# Side-chain changes in an antibody Fv against a DUF4242 protein

The Fv covered a largely helical surface of a bacterial DUF4242 domain-containing protein, where acidic side chains lay among alanines, methionines and a leucine, with a few loops alongside.

Target: MKNFMVTHTLKSDEAMDAPFQALETMSEADIRGAMKNEKASFQMQWNAGKADKVMFCWWKAESPEAIVETLGDMAQLFDNDIREMPNVYDFKD

Starting Fv: VH: EVQLVQSGAEVKKPGSSVKVSCKASGYTNRFYATSWVRQAPGQGLEWMGEIFHLFDTTYYAQKFQGRVTITADESTSTAYMELSSLRSEDTAVYYCARKSIVESALQYWGQGTLVTVSS VL: NFMLTQPHSVSESPGKTVTISCTRSSGSISSASLQWYQQRPGSAPTTVIYRGKNRASGVPDRFSGSIDSSSNSASLTISGLKTEDEADYYCQSYDSIRNIAVFGGGTKLTVL

Predicted complex (target, then binder):
Amino acid sequence: MKNFMVTHTLKSDEAMDAPFQALETMSEADIRGAMKNEKASFQMQWNAGKADKVMFCWWKAESPEAIVETLGDMAQLFDNDIREMPNVYDFKD
Amino acid sequence: EVQLVQSGAEVKKPGSSVKVSCKASGYTNRFYATSWVRQAPGQGLEWMGEIFHLFDTTYYAQKFQGRVTITADESTSTAYMELSSLRSEDTAVYYCARKSIVESALQYWGQGTLVTVSS
Amino acid sequence: NFMLTQPHSVSESPGKTVTISCTRSSGSISSASLQWYQQRPGSAPTTVIYRGKNRASGVPDRFSGSIDSSSNSASLTISGLKTEDEADYYCQSYDSIRNIAVFGGGTKLTVL
């Protein structure tokens, strides 16, 4: 499994509501099942709030294709820049 | 609950076109896809294509590219599948089915529409 | 593109266990986009398993799904077979690059 940073840029203001609406109707178990599988595992997301159309997501995955497959139709909401991050420096306490 | 209700059975001549409708109830947003799947008598399920309603983006199976057109009318919550240049091997039950943007499964299915193509 | 290959038919007695296979011809199989549908005669299909191993709402826990990466295949396993399980079963996946779906050929389950 390799580390990837995915930069999601939303295609429209209407598209911004779709991730929140979908996630609010799903159980925690369903969310984990949708975002984690044997080829890709979503780890963490950062965003500056709903007004900012950009989200940064950390994935562990075999390939960019595995990330897109795991996202399914949600990938269509974004312009996706998937970049492999082989270098990690960890300064957390 | 989401329900999908399709238009009634049709009998068509070879070379003509058919347009099947699929009306959804219970939804007010566009965060889903509608797929069209057909089944010839005694045969398996065959995916034809789908429409992603937020952007009206369509995807077609290569076999049907150029003969199938999938459209939607948001104001009536209705999707349409039009198949042109009909032949006898197009005789089948045509299903619409729905997948939400976060689901990989076709969760809701219409009742099916029998299209018979005969001389 | 890839194909999903299923056995044409399987049969087993009530109370027993059956497994229906679904083999992907090219590219690695993934639970992310692997579904199973049940279709009884004269009816529309219904979802049994989604994302490889998750049961759809209302599906009994005697239905289970699995992935075997070494054989590039998925399996639907039905334990405690009942006569009501007699149906056609289809696996389905997506080519997420082209945004197209692929169905397996279907498997007729007979409960004898």
């Amino acid at each position: 499994m390799k580390n990837f940073m995915v930069t999601h840029t939303l295609k429209s203001d209407e598209a911004m509501d779709a991730p929140f609406q979908a996630l609010e109707t799903m159980s925690e178990a369903d969310i984990r099942g949708a975002m984690k599988n044997e080829k890709a595992s979503f780890q963490m997301q950062w965003n500056a709030g709903k007004a900012d159309k950009v989200m940064f997501c950390w994935w562990k995955a075999e390939s960019p294709e595995a990330i897109v497959e795991t996202l399914g139709d949600m990938a269509q909401l974004f312009d996706n820049d998937i970049r492999e991050m082989p270098n990690v420096y960890d300064f957390k306490d | 609950e989401v329900q999908l209700v399709q238009s009634g059975a049709e009998v068509k001549k070879p070379g003509s076109s058919v347009k099947v409708s699929c009306k959804a109830s219970g939804y007010t947003n566009r965060f889903y896809a509608t797929s069209w799947v057909r089944q010839a008598p005694g045969q398996g399920l065959e995916w034809m294509g789908e429409i992603f309603h937020l952007f009206d983006t369509t995807y077609y199976a290569q076999k049907f590219q150029g003969r199938v057109t999938i459209t939607a009318d948001e104001s009536t919550s209705t999707a349409y599948m039009e198949l042109s240049s009909l032949r006898s091997e197009d005789t089948a039950v045509y299903y619409c089915a729905r997948k939400s943007i976060v689901e990989s499964a076709l969760q809701y299915w219409g009742q099916g529409t029998l299209v018979t193509v005969s001389s | 593109n890839f194909m999903l290959t299923q056995p044409h038919s399987v049969s087993e007695s009530p109370g027993k266990t059956v497994t229906i296979s679904c083999t992907r011809s090219s590219g690695s199989i993934s639970s992310a986009s692997l579904q199973w549908y049940q279709q009884r005669p004269g009816s529309a299909p219904t979802t049994v398993i989604y994302r490889g191993k998750n049961r759809a709402s209302g599906v009994p826990d005697r239905f289970s799904g699995s992935i075997d990466s070494s054989s590039n295949s998925a399996s639907l396993t039905i334990s405690g077979l009942k006569t009501e399980d007699e149906a056609d079963y289809y696996c389905q996946s997506y080519d997420s690059i082209r945004n197209i779906a692929v169905f397996g050929g279907g498997t007729k389950l007979t409960v004898l």

All structures and binding outcomes here came from computation, not from experiments. Numbering is sequential along each chain. Antibody residues are marked heavy or light, and the baseline means the best design up to that point.

## CDR-L1, CDR-H1 and the base of CDR-H3

With light S30I, the Fv was predicted to rank far below the starting design. The serine, in CDR-L1, had rested against target K39. The variant could not be placed reliably on the target, so crowding by the branched isoleucine is only a guess.

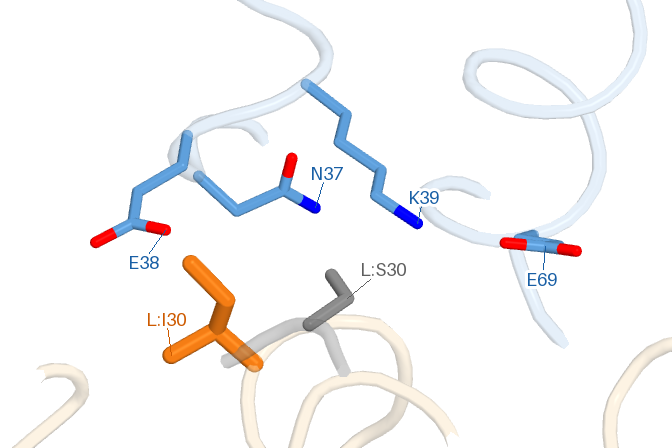
Light S30I near target N37, E38, K39 and E69, with the old side chain gray, the new one orange and target residues blue. Each close-up shows one of several predicted models, with close polar atoms joined by dashes; only those that persist from model to model count as bonds in the text.

As for heavy F31P, predicted binding got much worse. This CDR-H1 phenylalanine had lain against target D17 and A18. Proline removes the aromatic ring and restricts the backbone, and either could have mattered, but there was no trustworthy model of the complex to check.

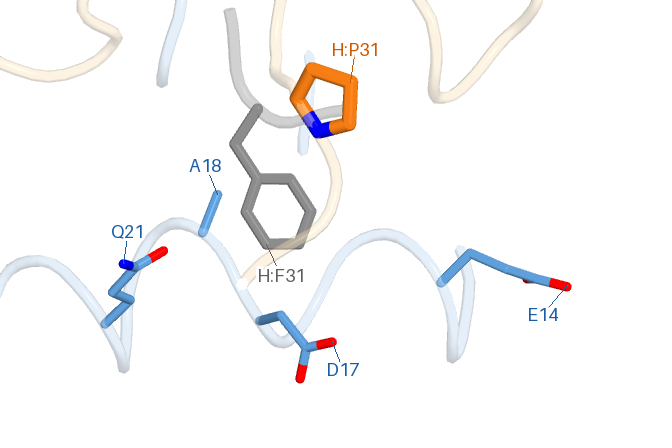
Heavy F31P near target E14, D17, A18 and Q21.

The heavy K99Y form performed far worse than the baseline in the calculation. The lysine, at the base of CDR-H3, had formed a salt bridge with target D73. The variant's binding mode was left uncertain, though losing the positive charge is a plausible cause.

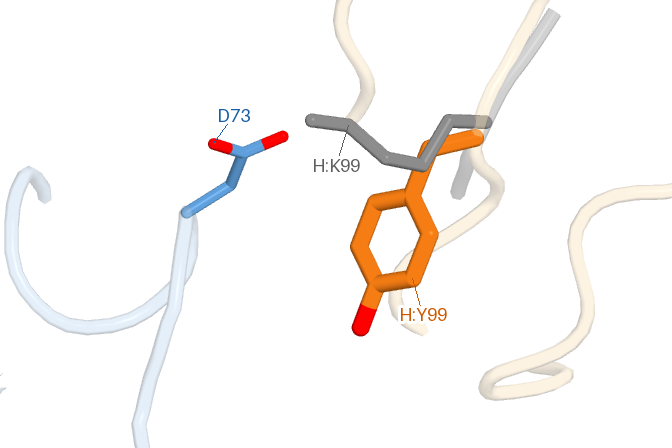
Heavy K99Y beside target D73.

The variant combining heavy K99F and light S30A was expected to associate much less readily, so the starting design remained the baseline. Phenylalanine cannot form a salt bridge with target D73, and alanine removed a hydroxyl near target K39. No dependable structure emerged, and the two effects could not be separated.

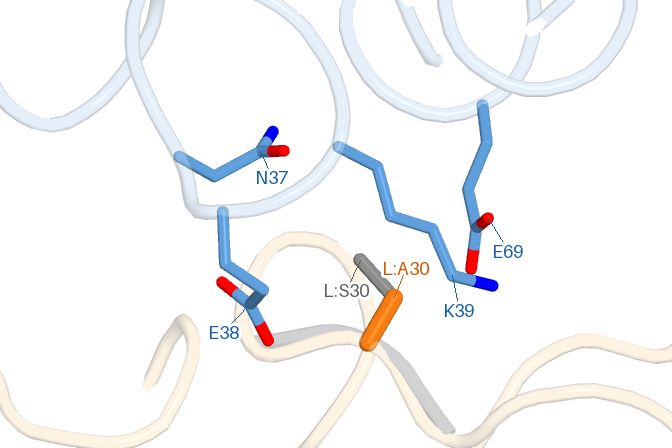
Light S30A, with the variant laid onto the earlier design's pose, near target N37, E38, K39 and E69.

## Aromatic contacts along the target's helices

After heavy F31Y and light S96Y, the Fv was predicted to bind much more tightly, and both changes entered the baseline. The ring at heavy 31 shifted from target D17 and A18 to A18 and Q21. In CDR-L3, light Y96 kept the serine's contact with target E69 and reached G72, while heavy F52 gained target D73. Broader coverage may have helped, but this variant alone could not credit either change.

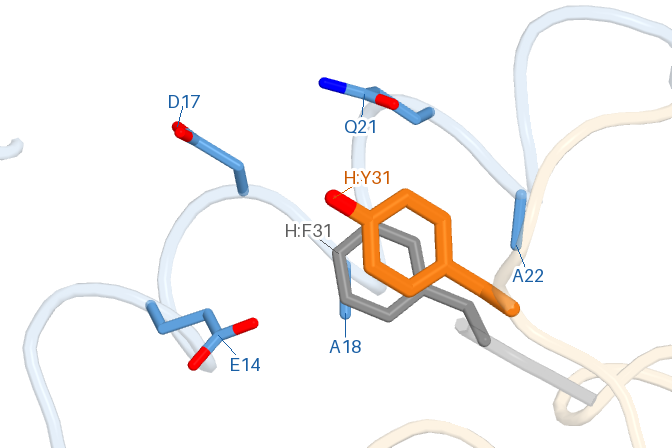
Heavy F31Y near target E14, D17, A18, Q21 and A22.

In the variant with heavy F52Y and light N54H, modelled recognition was far poorer than in the baseline. Heavy Y52, in CDR-H2, still lay against target D73 and Q76 and added a hydrogen bond to D73. Light 54 went from grazing target D30 to grazing G33. These contacts did not explain the drop.

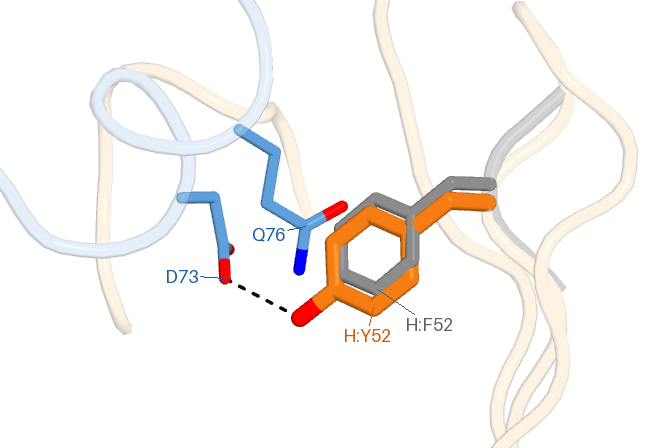
Heavy F52Y beside target D73 and Q76.

With heavy Y31K, the Fv fell far below the baseline in the predicted ranking. Lysine kept the contact with target A18 but not Q21, and heavy V102 lost target M74. Together with the proline result, this suggested that the helix is better served by a broad, flat ring, despite its acidic residues.

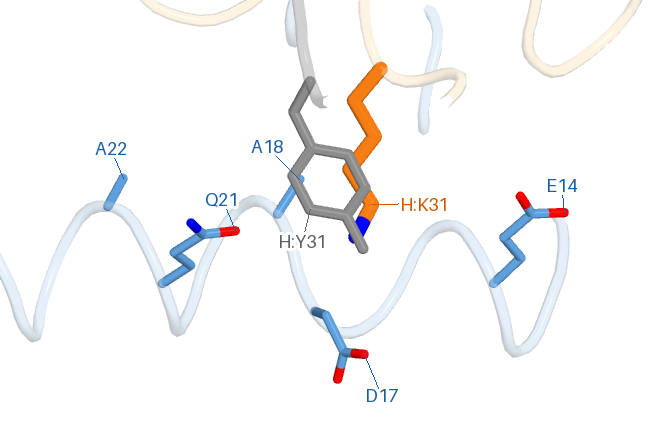
Heavy Y31K near target E14, D17, A18, Q21 and A22.

When it came to heavy F52H with light S30Y, computed binding got much worse. The histidine stayed against target D73 and Q76 and hydrogen-bonded to Q76. The tyrosine extended beyond target K39 to A66 and E69. Nearby, light S28 lost its backbone hydrogen bond to target K39, and light D95 came close to the similarly charged target E69. Those shifts may have outweighed the gains, though neither change was isolated.

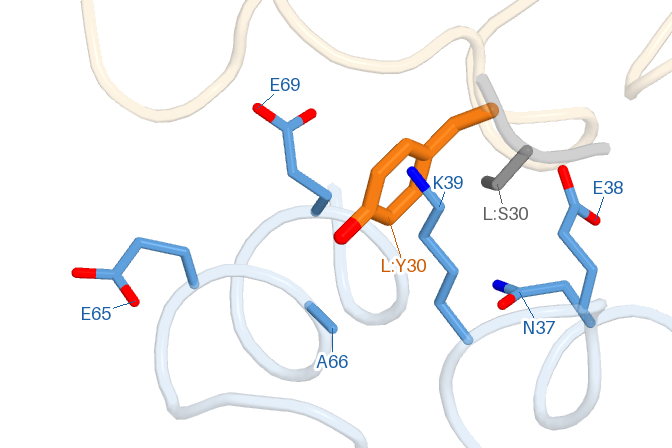
Light S30Y among target N37, E38, K39, E65, A66 and E69.

The heavy V102W form was predicted to perform better and became the baseline. In CDR-H3, valine had touched target A22, L23, M26 and M74. Tryptophan gave up L23, kept the rest and added Q21 and T25, including a hydrogen bond to T25. The indole probably suited this patch by covering nonpolar surface while offering its NH to a polar neighbor.

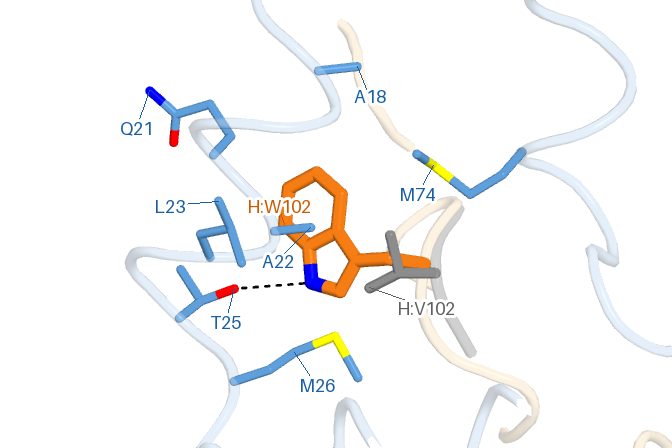
Heavy V102W among target A18, Q21, A22, L23, T25, M26 and M74.

The heavy Y31F variant was expected to associate about as readily as the baseline, and tyrosine stayed. Phenylalanine still covered target D17, A18 and Q21, losing only the hydrogen bond to the E14 backbone. The ring thus seemed to matter more than its hydroxyl. That pointed to light S96Y as the source of the earlier paired gain, although heavy W102 had since altered the background.

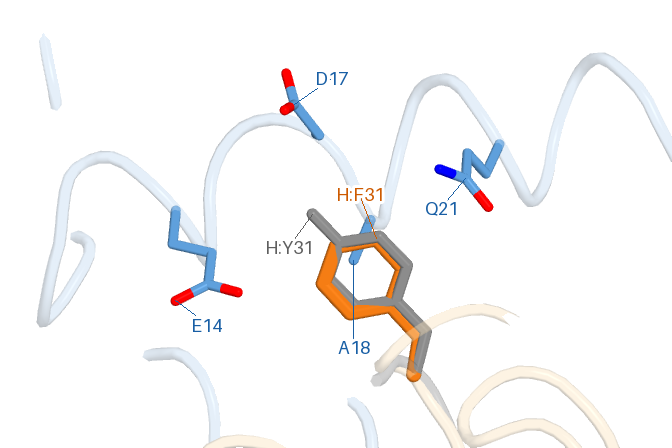
Heavy Y31F near target E14, D17, A18 and Q21.

## The light chain around target E38 and E69

After light K53R, the Fv was predicted to bind much as before, and lysine was retained. Both side chains made a salt bridge from CDR-L2 to target E38, so either positive group appeared adequate.

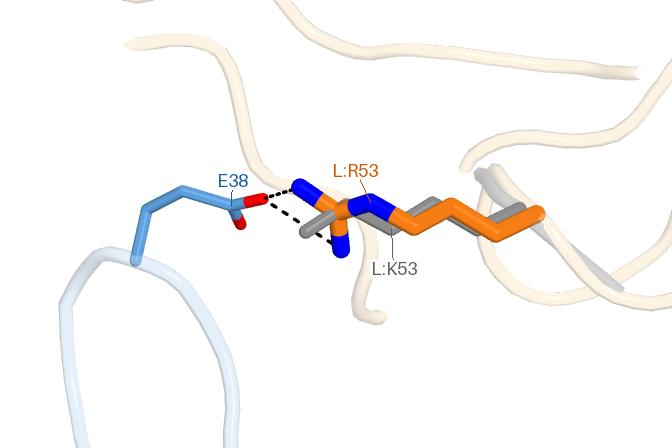
Light K53R beside target E38.

In the light A32G variant, computed recognition was poorer than in the baseline. Alanine had sat against target N37 and E69, whereas glycine held no consistent contact. Light S30 also lost target K39 and light Y96 lost target D73, although light R51 gained a salt bridge to target D30. The methyl group may have both filled space and steadied CDR-L1.

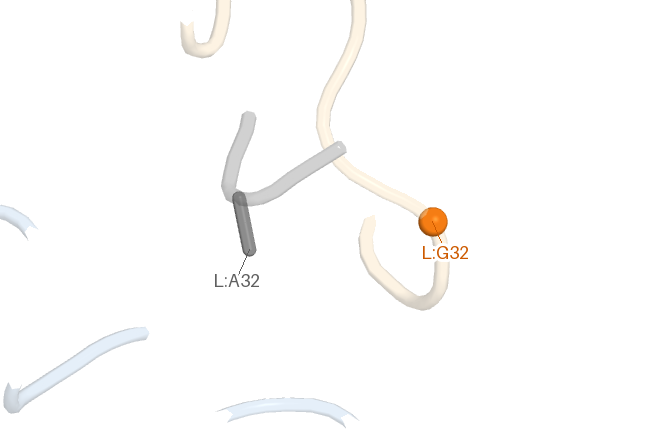
Light A32G, with the old binder laid onto the new pose and no target residue near enough to draw.

With light S30A and light I97H, the Fv was predicted to rank below the baseline. Alanine still touched target K39, and histidine kept the isoleucine's contacts with target E65 and V68 while adding a hydrogen bond to E69. However, target E38 lost its salt bridge with light K53 and its contact with light I67. That may have been the cost, but it could not be assigned to either change.

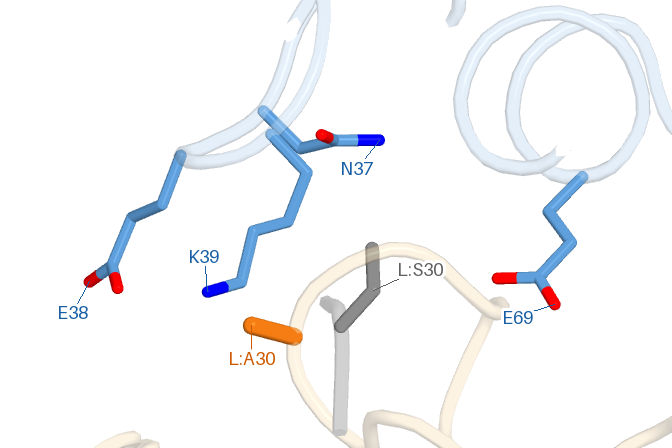
Light S30A near target N37, E38, K39 and E69.

## Target D73 and the surrounding CDRs

For heavy K99L, predicted binding got much worse. Leucine touched target D73 but could not replace the salt bridge. Heavy W102 also lost its hold on target T25, and heavy F55 lost target K11. As with tyrosine and phenylalanine at this position, the simplest reading was that the aspartate needed a positive partner.

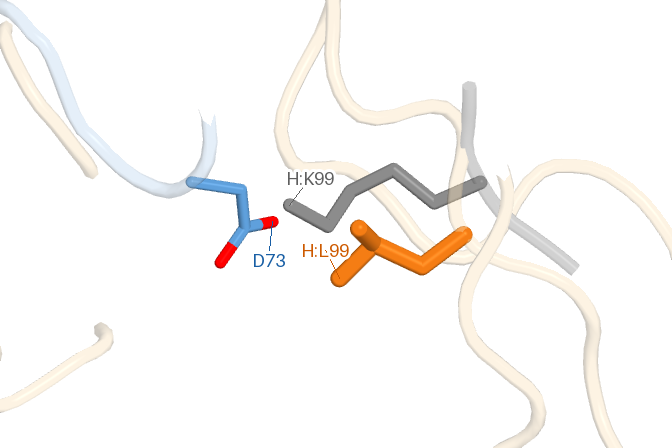
Heavy K99L beside target D73.

The light Y94K form performed better in the calculation and was carried forward as the baseline. This CDR-L3 tyrosine had only brushed target E69, whereas lysine formed a salt bridge with target D73, joining heavy K99. Heavy E50 also lay near that aspartate, so the added positive charge may have eased the repulsion between the acids.

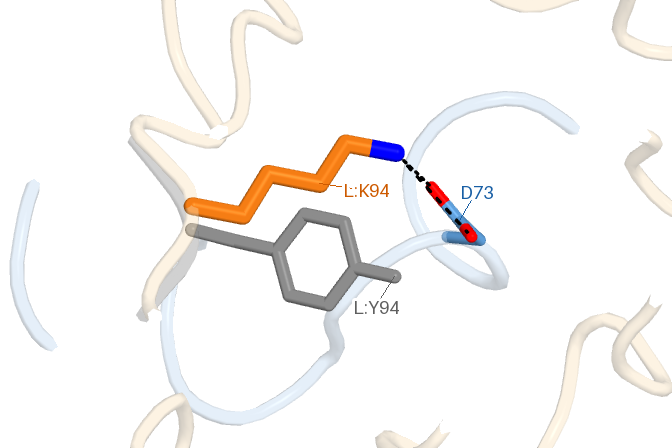
Light Y94K beside target D73.

The light R51F variant was expected to associate about as readily as the baseline, which kept its arginine. Phenylalanine preserved the CDR-L2 contact with target A34 and added G33, while light S33 lost its hydrogen bond to target E69. Gains and losses may have cancelled, and the charge at light 51 seemed dispensable.

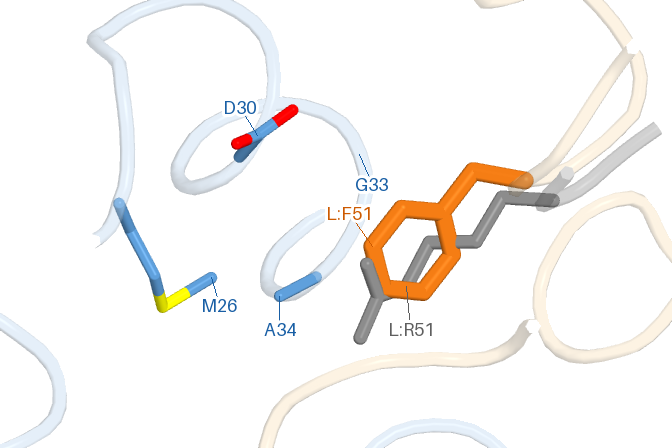
Light R51F near target M26, D30, G33 and A34.

After heavy A33F and heavy E103Y, the Fv was predicted to bind more loosely. Alanine had scarcely reached target D73, while phenylalanine pressed against D73 and Q76. Heavy 103 remained marginal, moving from target M26 to D73. Meanwhile, heavy F52 lost target D73, heavy W102 its hydrogen bond to target T25, and light K53 its salt bridge to target E38. The added bulk may have displaced useful contacts, with either change possibly responsible.

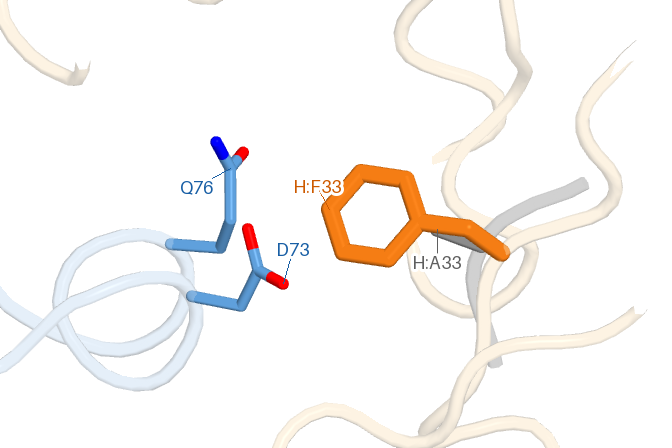
Heavy A33F beside target D73 and Q76.

In the heavy L54H variant, modelled recognition was poorer than in the baseline. The CDR-H2 leucine had covered target E14 and A15. Histidine hydrogen-bonded to E14 but left A15, and neighboring aromatic contacts were reshuffled. The polar bond apparently did not repay the lost nonpolar fit.

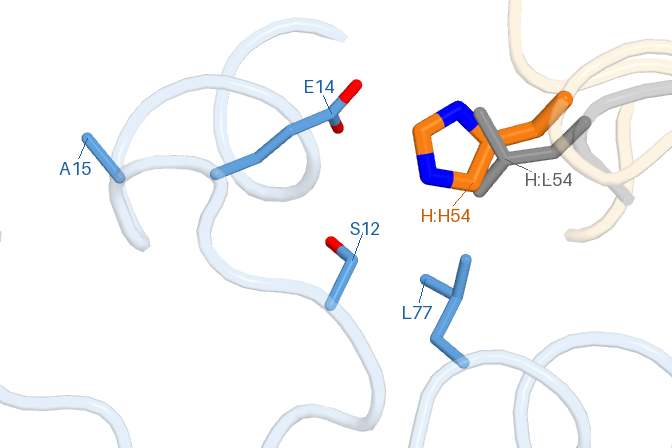
Heavy L54H near target S12, E14, A15 and L77.

## The interface as a whole

The best design carried heavy F31Y and V102W with light Y94K and S96Y. It was predicted to bind far better than the start, with a confidently modelled interface.

Final Fv: VH: EVQLVQSGAEVKKPGSSVKVSCKASGYTNRYYATSWVRQAPGQGLEWMGEIFHLFDTTYYAQKFQGRVTITADESTSTAYMELSSLRSEDTAVYYCARKSIWESALQYWGQGTLVTVSS VL: NFMLTQPHSVSESPGKTVTISCTRSSGSISSASLQWYQQRPGSAPTTVIYRGKNRASGVPDRFSGSIDSSSNSASLTISGLKTEDEADYYCQSKDYIRNIAVFGGGTKLTVL

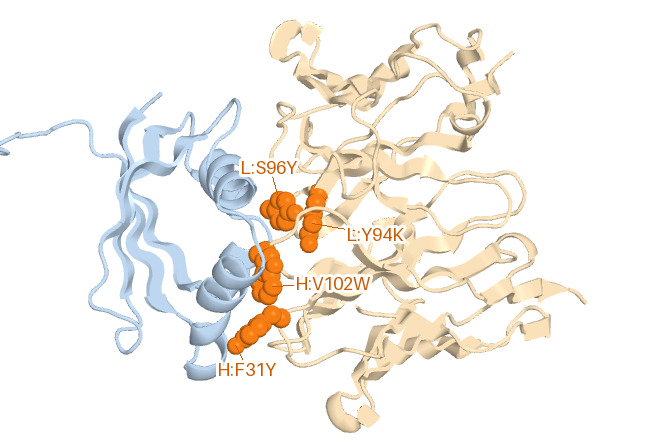
The final complex, with the target pale blue, the binder pale orange and side chains that differ from the start as orange spheres.

The predictions favored positive charge at target D73, supplied by lysines at heavy 99 and light 94. They also favored aromatic cover on the helices: tyrosine or phenylalanine at heavy 31 over target A18 and Q21, tryptophan at heavy 102 against target A22, M26 and M74, and probably tyrosine at light 96 by target E69 and G72. Modest nonpolar contacts counted too, with alanine preferred to glycine at light 32 and leucine to histidine at heavy 54. Light 53 accepted lysine or arginine opposite target E38, and light 51 accepted arginine or phenylalanine.

The same predictions argued against uncharged replacements at heavy 99, proline or lysine at heavy 31, and isoleucine in place of serine at light 30. Keeping heavy F52, heavy A33 and light I97 looked prudent, although they were changed only alongside other positions. An added hydrogen bond was a poor guide by itself, since several variants gained one and still ranked lower, often while losing contacts elsewhere.